A binder for this Lacal_2735 family protein from Flavobacteriia faces a mixed chemical problem. The site lies on helices that display hydrophobic and aromatic side chains among charged and amide groups, so a nanobody must cover the oily surface while offering partners to the polar groups it takes out of water.

Target sequence: MSRINQLQRYREHLEERYRKLVERANDYKYEDECKSDRSAFKAMRILEKLNKVRYLDKDFSNTTM

Starting nanobody: QVQLQESGGGLVQAGGSLRLSCAAAGRGFSINAMGWFRQAPGKEREFVGTMTWGRGSTYYADSVKGRFIISRDNAKNTVYLQMNSLKPEDTAVYYCAALYQDTSTGEIDYYWGQGTQVTVSS

Residues are numbered sequentially along each chain, not by an antibody scheme. All structures and outcomes here come from computation, not measurement.

At the start, the binder's CDR1 loop hydrogen-bonds to target Asn26 and Lys29, and CDR2 gathers around target Asp37 and Phe41. CDR3 covers a hydrophobic patch including target Tyr18, Val22, Met44 and Leu47, while the framework extends toward target Lys52.

## Trial 1: positions 33 and 108

Swapping alanine 33 to isoleucine and isoleucine 108 to glutamate is predicted to make binding worse. Binder Ala33 only grazes target Ala40 and Met44, while Ile108 rests against target Arg19, Val22 and Glu23. The variant cannot be placed reliably, so crowding at 33 and repulsion from target Glu23 are only possibilities.

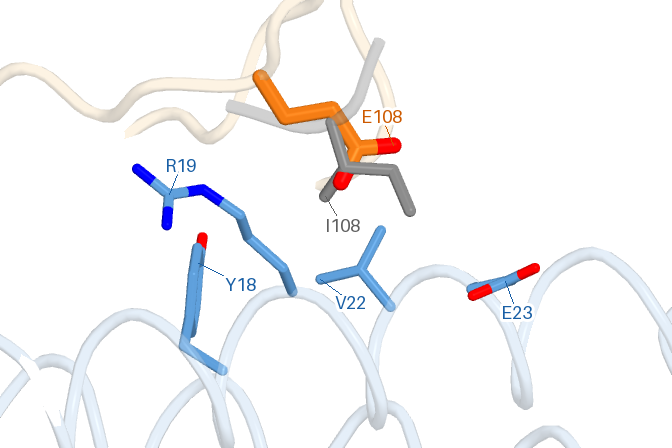
Isoleucine 108 to glutamate near target Arg19, Val22 and Glu23, with the old side chain gray, the new one orange and target residues blue. In every panel, a dashed line is a polar contact in that particular model; the description keeps to bonds found in a majority of the models.

## Trial 2: positions 30 and 99

With serine 30 to aspartate and leucine 99 to phenylalanine, the nanobody is predicted to bind worse than the start. Binder Ser30 hydrogen-bonds to target Lys29, and Leu99 nestles among target Tyr18, Val22, Ala43, Met44 and Leu47. A rigid ring may be too bulky there, though no dependable model shows it.

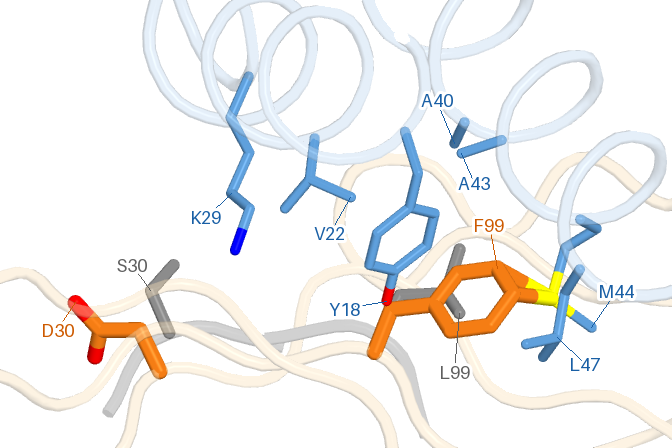
Leucine 99 to phenylalanine and serine 30 to aspartate, with target Tyr18, Lys29 and Met44.

## Trial 3: positions 54 and 101

Glycine 54 to alanine and glutamine 101 to arginine give a design predicted to bind better. Binder Ala54 keeps the backbone hydrogen bond to target Asp37 and adds contact with target Glu33. Arg101 still lies against target Asn26, without glutamine's hydrogen bond. Elsewhere, binder Phe47 gains a backbone hydrogen bond to target Glu48, and binder Thr52 and Leu99 extend their packing. A snugger overall fit may explain the gain, and both swaps are kept.

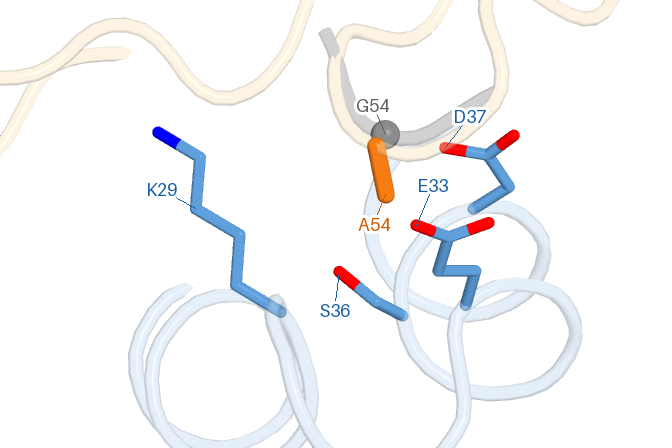
Glycine 54 to alanine beside target Glu33 and Asp37.

## Trial 4: positions 97 and 101

Alanine 97 to glycine with arginine 101 to lysine is predicted to bind worse than the best design so far. Binder Lys101 forms a salt bridge with target Glu23, but Gly97 no longer brushes target Leu47, and binder Phe47 loses its backbone hydrogen bond. Salt bridges must repay the cost of shedding water, so this one may add little.

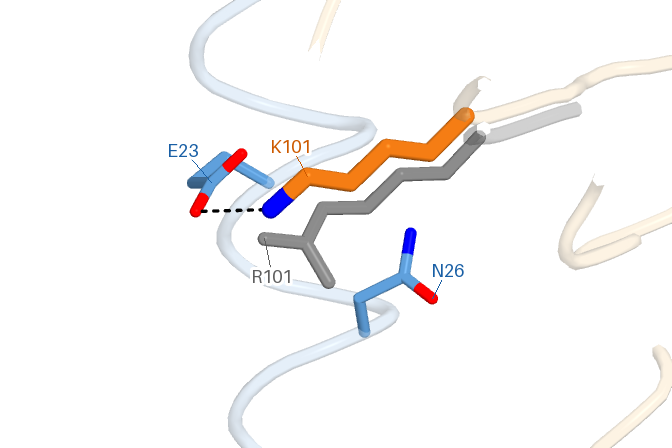
Arginine 101 to lysine beside target Glu23 and Asn26.

## Trial 5: positions 54 and 55

Returning alanine 54 to glycine while swapping arginine 55 to asparagine worsens predicted binding. Both backbone hydrogen bonds to target Asp37 survive, but the shorter residues give up contact with target Glu33 and Cys34, suggesting that this packing is useful.

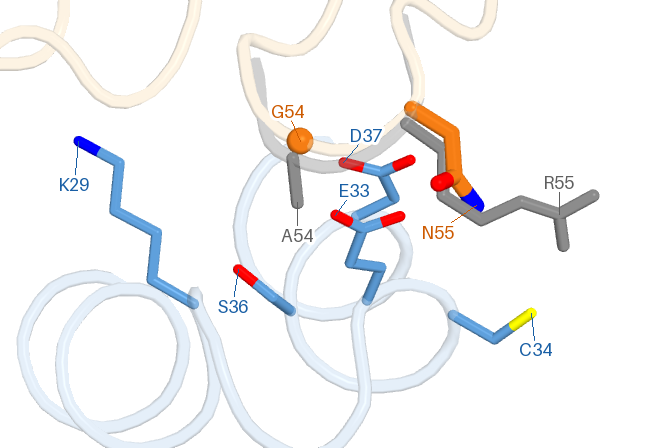
Arginine 55 to asparagine and alanine 54 to glycine, with target Glu33, Cys34 and Asp37.

## Trial 6: positions 30 and 35

After serine 30 to threonine and glycine 35 to methionine, the design is predicted to bind far worse. In the best design so far, Ser30 hydrogen-bonds to target Asn26 and Gly35 just reaches target Met44. There may be no room for a long side chain at 35, but the variant's placement is uncertain.

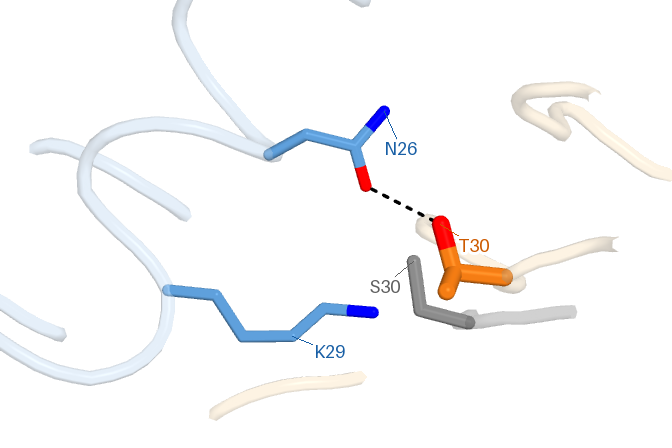
Serine 30 to threonine near target Asn26 and Lys29.

## Trial 7: positions 32 and 54

This trial swaps asparagine 32 to leucine and alanine 54 to serine, and predicted binding is worse. Binder Leu32 touches target Val22 and Asn26, but its side chain cannot hydrogen-bond. Ser54 bonds to target Asp37 yet leaves target Glu33. Binder Ser30 and Arg55 also lose hydrogen bonds, so the cost may be spread over both loops.

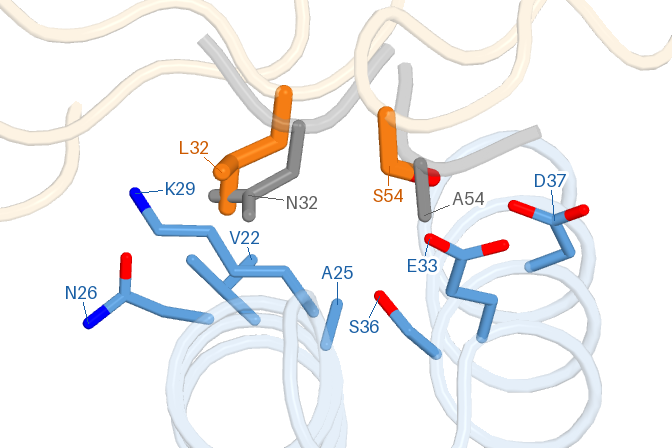
Asparagine 32 to leucine and alanine 54 to serine, with target Asn26, Glu33 and Asp37.

## Trial 8: positions 32 and 50

Asparagine 32 to valine and threonine 50 to serine leave predicted binding about the same. Binder Val32 trades a hydrogen bond for packing across target Val22, Ala25 and Asn26. Ser50, a methyl group smaller, keeps target Met44 but loses target Phe41. Gains and losses may cancel, and neither swap is kept.

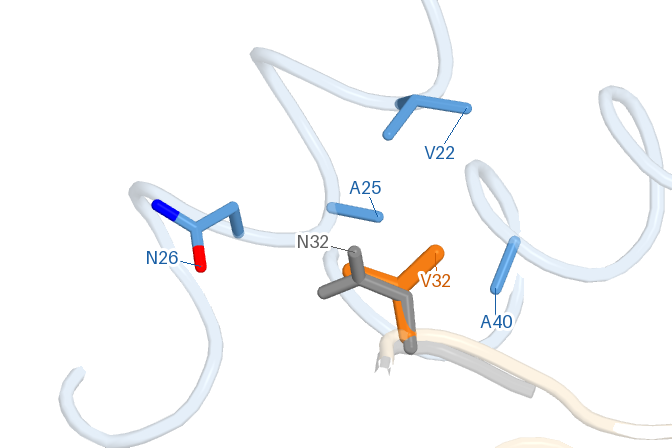
Asparagine 32 to valine beside target Val22, Ala25 and Asn26.

## Trial 9: positions 50 and 110

The variant with threonine 50 to histidine and tyrosine 110 to methionine is predicted to bind worse. Both positions keep their packing partners, but Met110 lacks tyrosine's hydrogen bond to target Arg54. Binder Asn32 and Phe47 lose their hydrogen bonds too, so poorer polar pairing is a plausible cause.

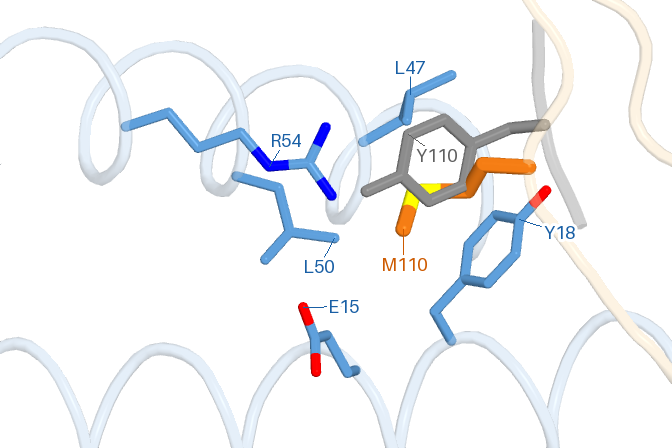
Tyrosine 110 to methionine among target Tyr18, Leu47, Leu50 and Arg54.

## Trial 10: positions 35 and 59

Glycine 35 to proline together with tyrosine 59 to serine makes predicted binding far worse. Serine removes the binder ring that lies against target Phe41, and proline could distort the backbone near target Met44. Without a trustworthy structure, both explanations are tentative.

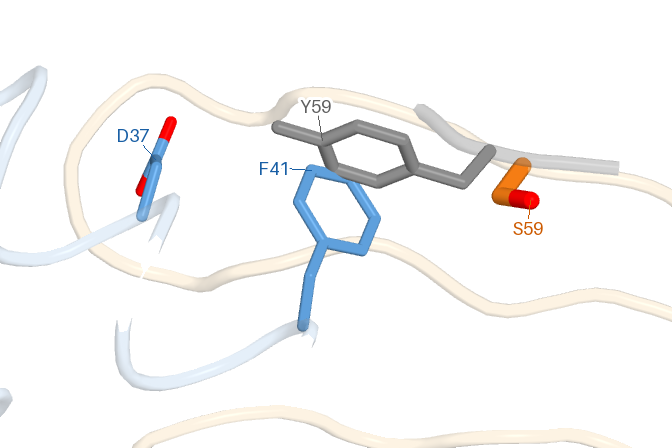
Tyrosine 59 to serine near target Asp37 and Phe41.

## Trial 11: positions 52 and 55

With threonine 52 to tryptophan and arginine 55 to glycine, the nanobody is predicted to bind far worse. Binder Thr52 hydrogen-bonds to target Asp37 and fits against target Ala40 and Phe41. Tryptophan probably overfills that space, while glycine has no side chain to cover target Glu33 and Cys34. The new contacts remain unresolved.

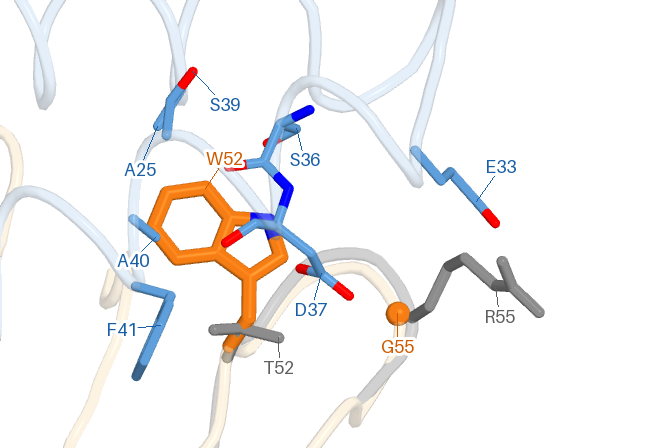
Threonine 52 to tryptophan and arginine 55 to glycine, overlaid on the earlier design's pose near target Glu33, Asp37 and Phe41.

## Trial 12: positions 50 and 56

Swapping threonine 50 to leucine and glycine 56 to aspartate is expected to worsen binding. Binder Leu50 still meets target Phe41 and Met44, but Asp56 loses glycine's faint contact with target Asp37, perhaps because like charges repel. CDR3 also loses some packing against target Tyr18 and Leu47.

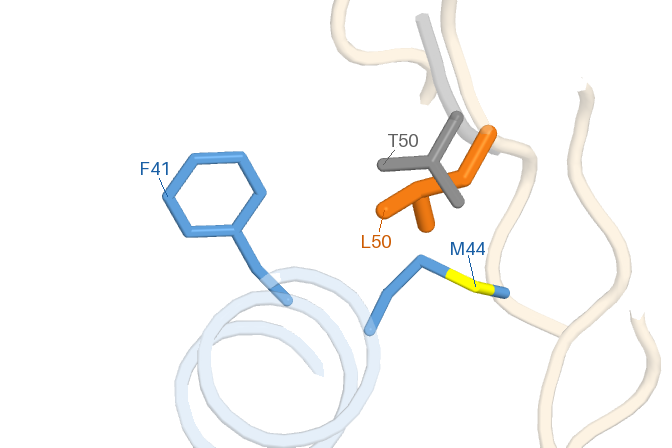
Threonine 50 to leucine beside target Phe41 and Met44.

## Trial 13: positions 56 and 108

Glycine 56 to asparagine and isoleucine 108 to arginine yield a design predicted to bind worse. Binder position 56 still only skims target Asp37. Whereas Ile108 spans target Tyr18, Arg19, Val22 and Glu23, Arg108 meets only the like-charged Arg19, probably a poor exchange.

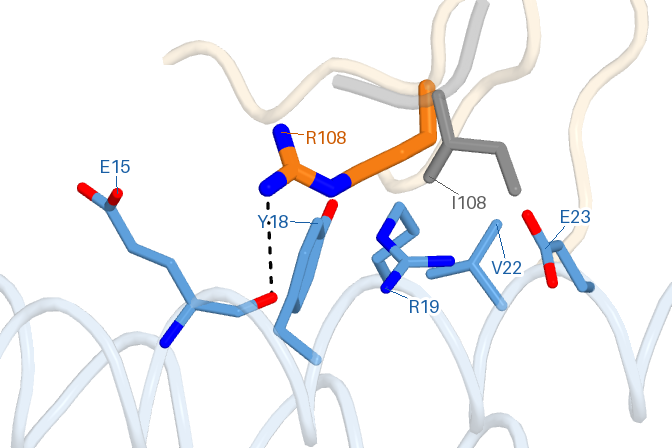
Isoleucine 108 to arginine near target Tyr18, Arg19, Val22 and Glu23.

## Trial 14: positions 99 and 100

After leucine 99 to valine and tyrosine 100 to phenylalanine, the nanobody is predicted to bind better. Binder Val99 keeps target Tyr18, Val22, Ala43 and Met44 but releases target Ala40 and Leu47. Phe100, like tyrosine, hardly touches target Tyr18 and Val22. The contacts do not explain the gain. Both swaps join the best design so far.

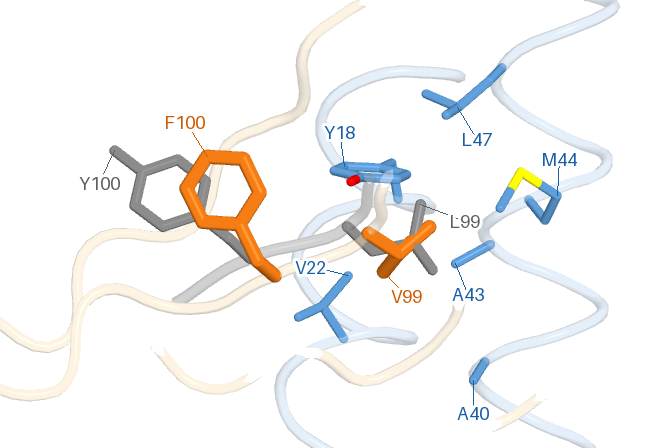
Leucine 99 to valine and tyrosine 100 to phenylalanine, with target Tyr18, Val22, Met44 and Leu47.

## Trial 15: positions 99 and 108

Returning valine 99 to leucine alongside isoleucine 108 to phenylalanine makes predicted binding far worse. Binder Leu99 regains target Leu47 but loses target Val22. Phe108 leaves target Tyr18 and Arg19 and reaches target Asn26, which loses its contacts with binder Asn32 and Arg101. Since earlier designs accommodate leucine, the ring may be displacing these neighbours, though its effect is not isolated.

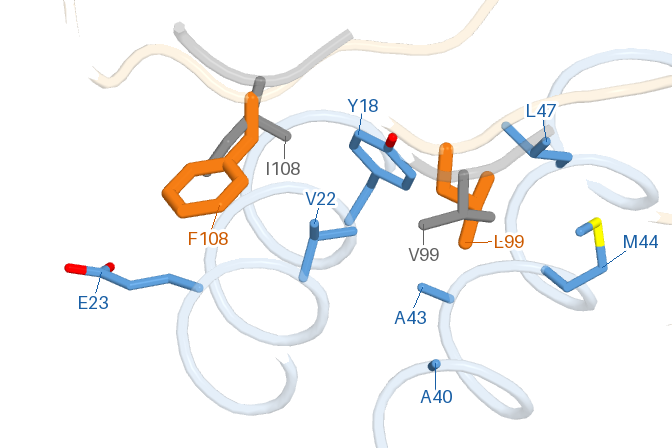
Valine 99 to leucine and isoleucine 108 to phenylalanine, with target Tyr18, Val22, Glu23 and Leu47.

## Trial 16: positions 35 and 55

A design carrying glycine 35 to arginine and arginine 55 to lysine is predicted to bind far worse. Lysine preserves the charge near target Glu33, whereas Arg35 would bring bulk and charge beside target Met44. No reliable complex emerges, as in both earlier trials that replace binder Gly35, which casts suspicion on that position.

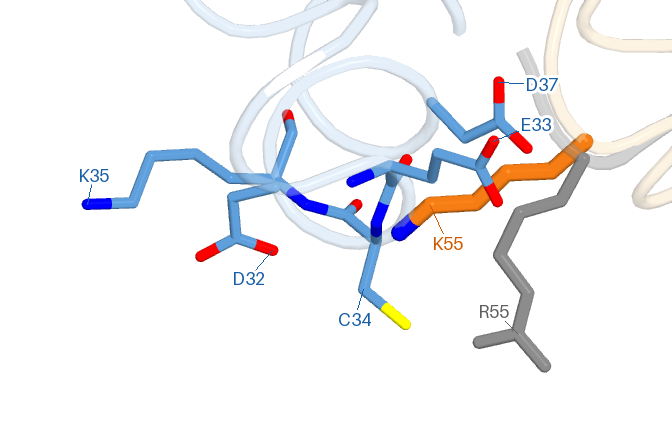
Arginine 55 to lysine, overlaid on the earlier design's pose near target Glu33, Cys34 and Asp37.

## Trial 17: positions 50 and 55

Threonine 50 to tyrosine plus arginine 55 to leucine is predicted to bind worse. Both positions retain their partners, but binder Ser57 and Phe47 lose hydrogen bonds to target Asp37 and Glu48, respectively. The larger ring may nudge its neighbours, and leucine removes a positive charge from an acidic region.

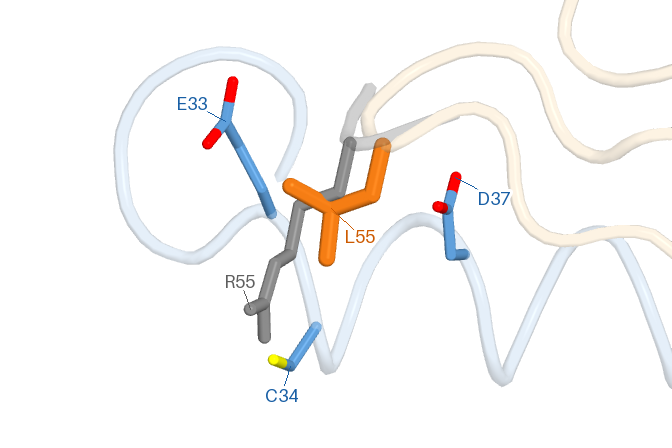
Arginine 55 to leucine beside target Glu33, Cys34 and Asp37.

## Trial 18: positions 108 and 111

With isoleucine 108 to histidine and tyrosine 111 to serine, predicted binding is better. Binder His108 touches only target Val22 and Glu23, and neither residue at 111 makes lasting contact. Binder Ser57 adds packing against target Asp37, while Asn32 leaves target Ala25. A polar ring may suit the nearby glutamate, but the contacts offer no clear explanation. Both swaps are kept.

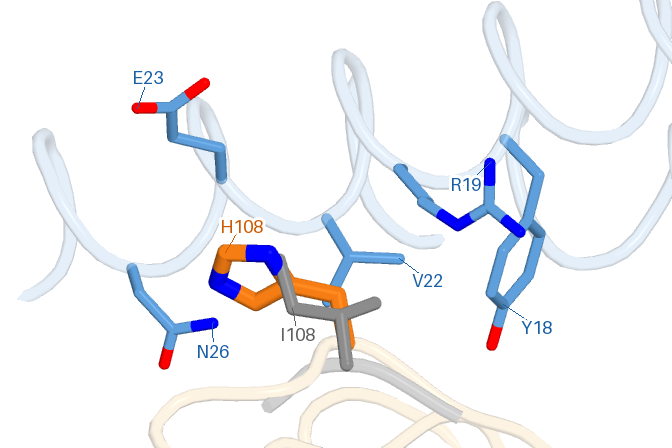
Isoleucine 108 to histidine near target Val22 and Glu23.

## What this target wants

The best design overall comes from trial 18: QVQLQESGGGLVQAGGSLRLSCAAAGRGFSINAMGWFRQAPGKEREFVGTMTWARGSTYYADSVKGRFIISRDNAKNTVYLQMNSLKPEDTAVYYCAAVFRDTSTGEHDYSWGQGTQVTVSS

It carries Ala54, Val99, Phe100, Arg101, His108 and Ser111. It is predicted to bind far better than the start, with a confidently modelled interface.

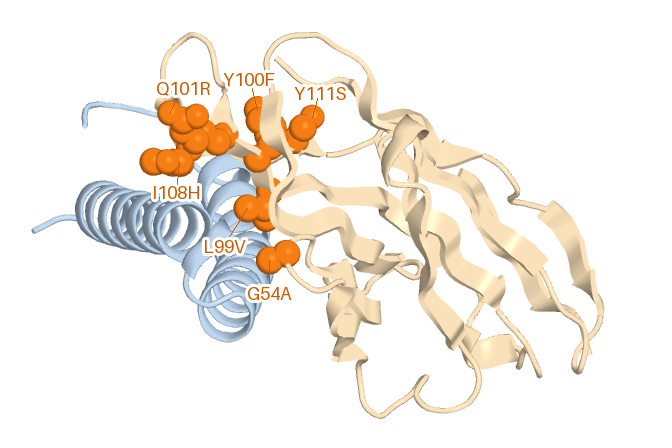
The final complex, with the target pale blue, the binder pale orange and side chains that differ from the start as orange spheres.

Because the swaps come in pairs, preferences at single positions are inferences. The predictions favor a CDR2 that surrounds target Asp37 with hydrogen bonds, from small hydroxyl residues at 52 and 57 and the backbone at 54 and 55. Binder Ala54 and Arg55 cover target Glu33, while compact Thr50 and aromatic Tyr59 meet target Phe41.

On the hydrophobic patch, they favor a small branched side chain at binder 99 and tyrosine at 110, supported by framework Phe37, Phe47 and Trp112. Along the polar edge, binder Ser30, Asn32 and Arg101 engage target Asn26 or Lys29, although valine appears tolerable at 32. Histidine suits binder 108.

The predictions argue against replacing binder Gly35, enlarging 50 or 52, putting phenylalanine at 99, or placing glutamate, arginine or phenylalanine at 108.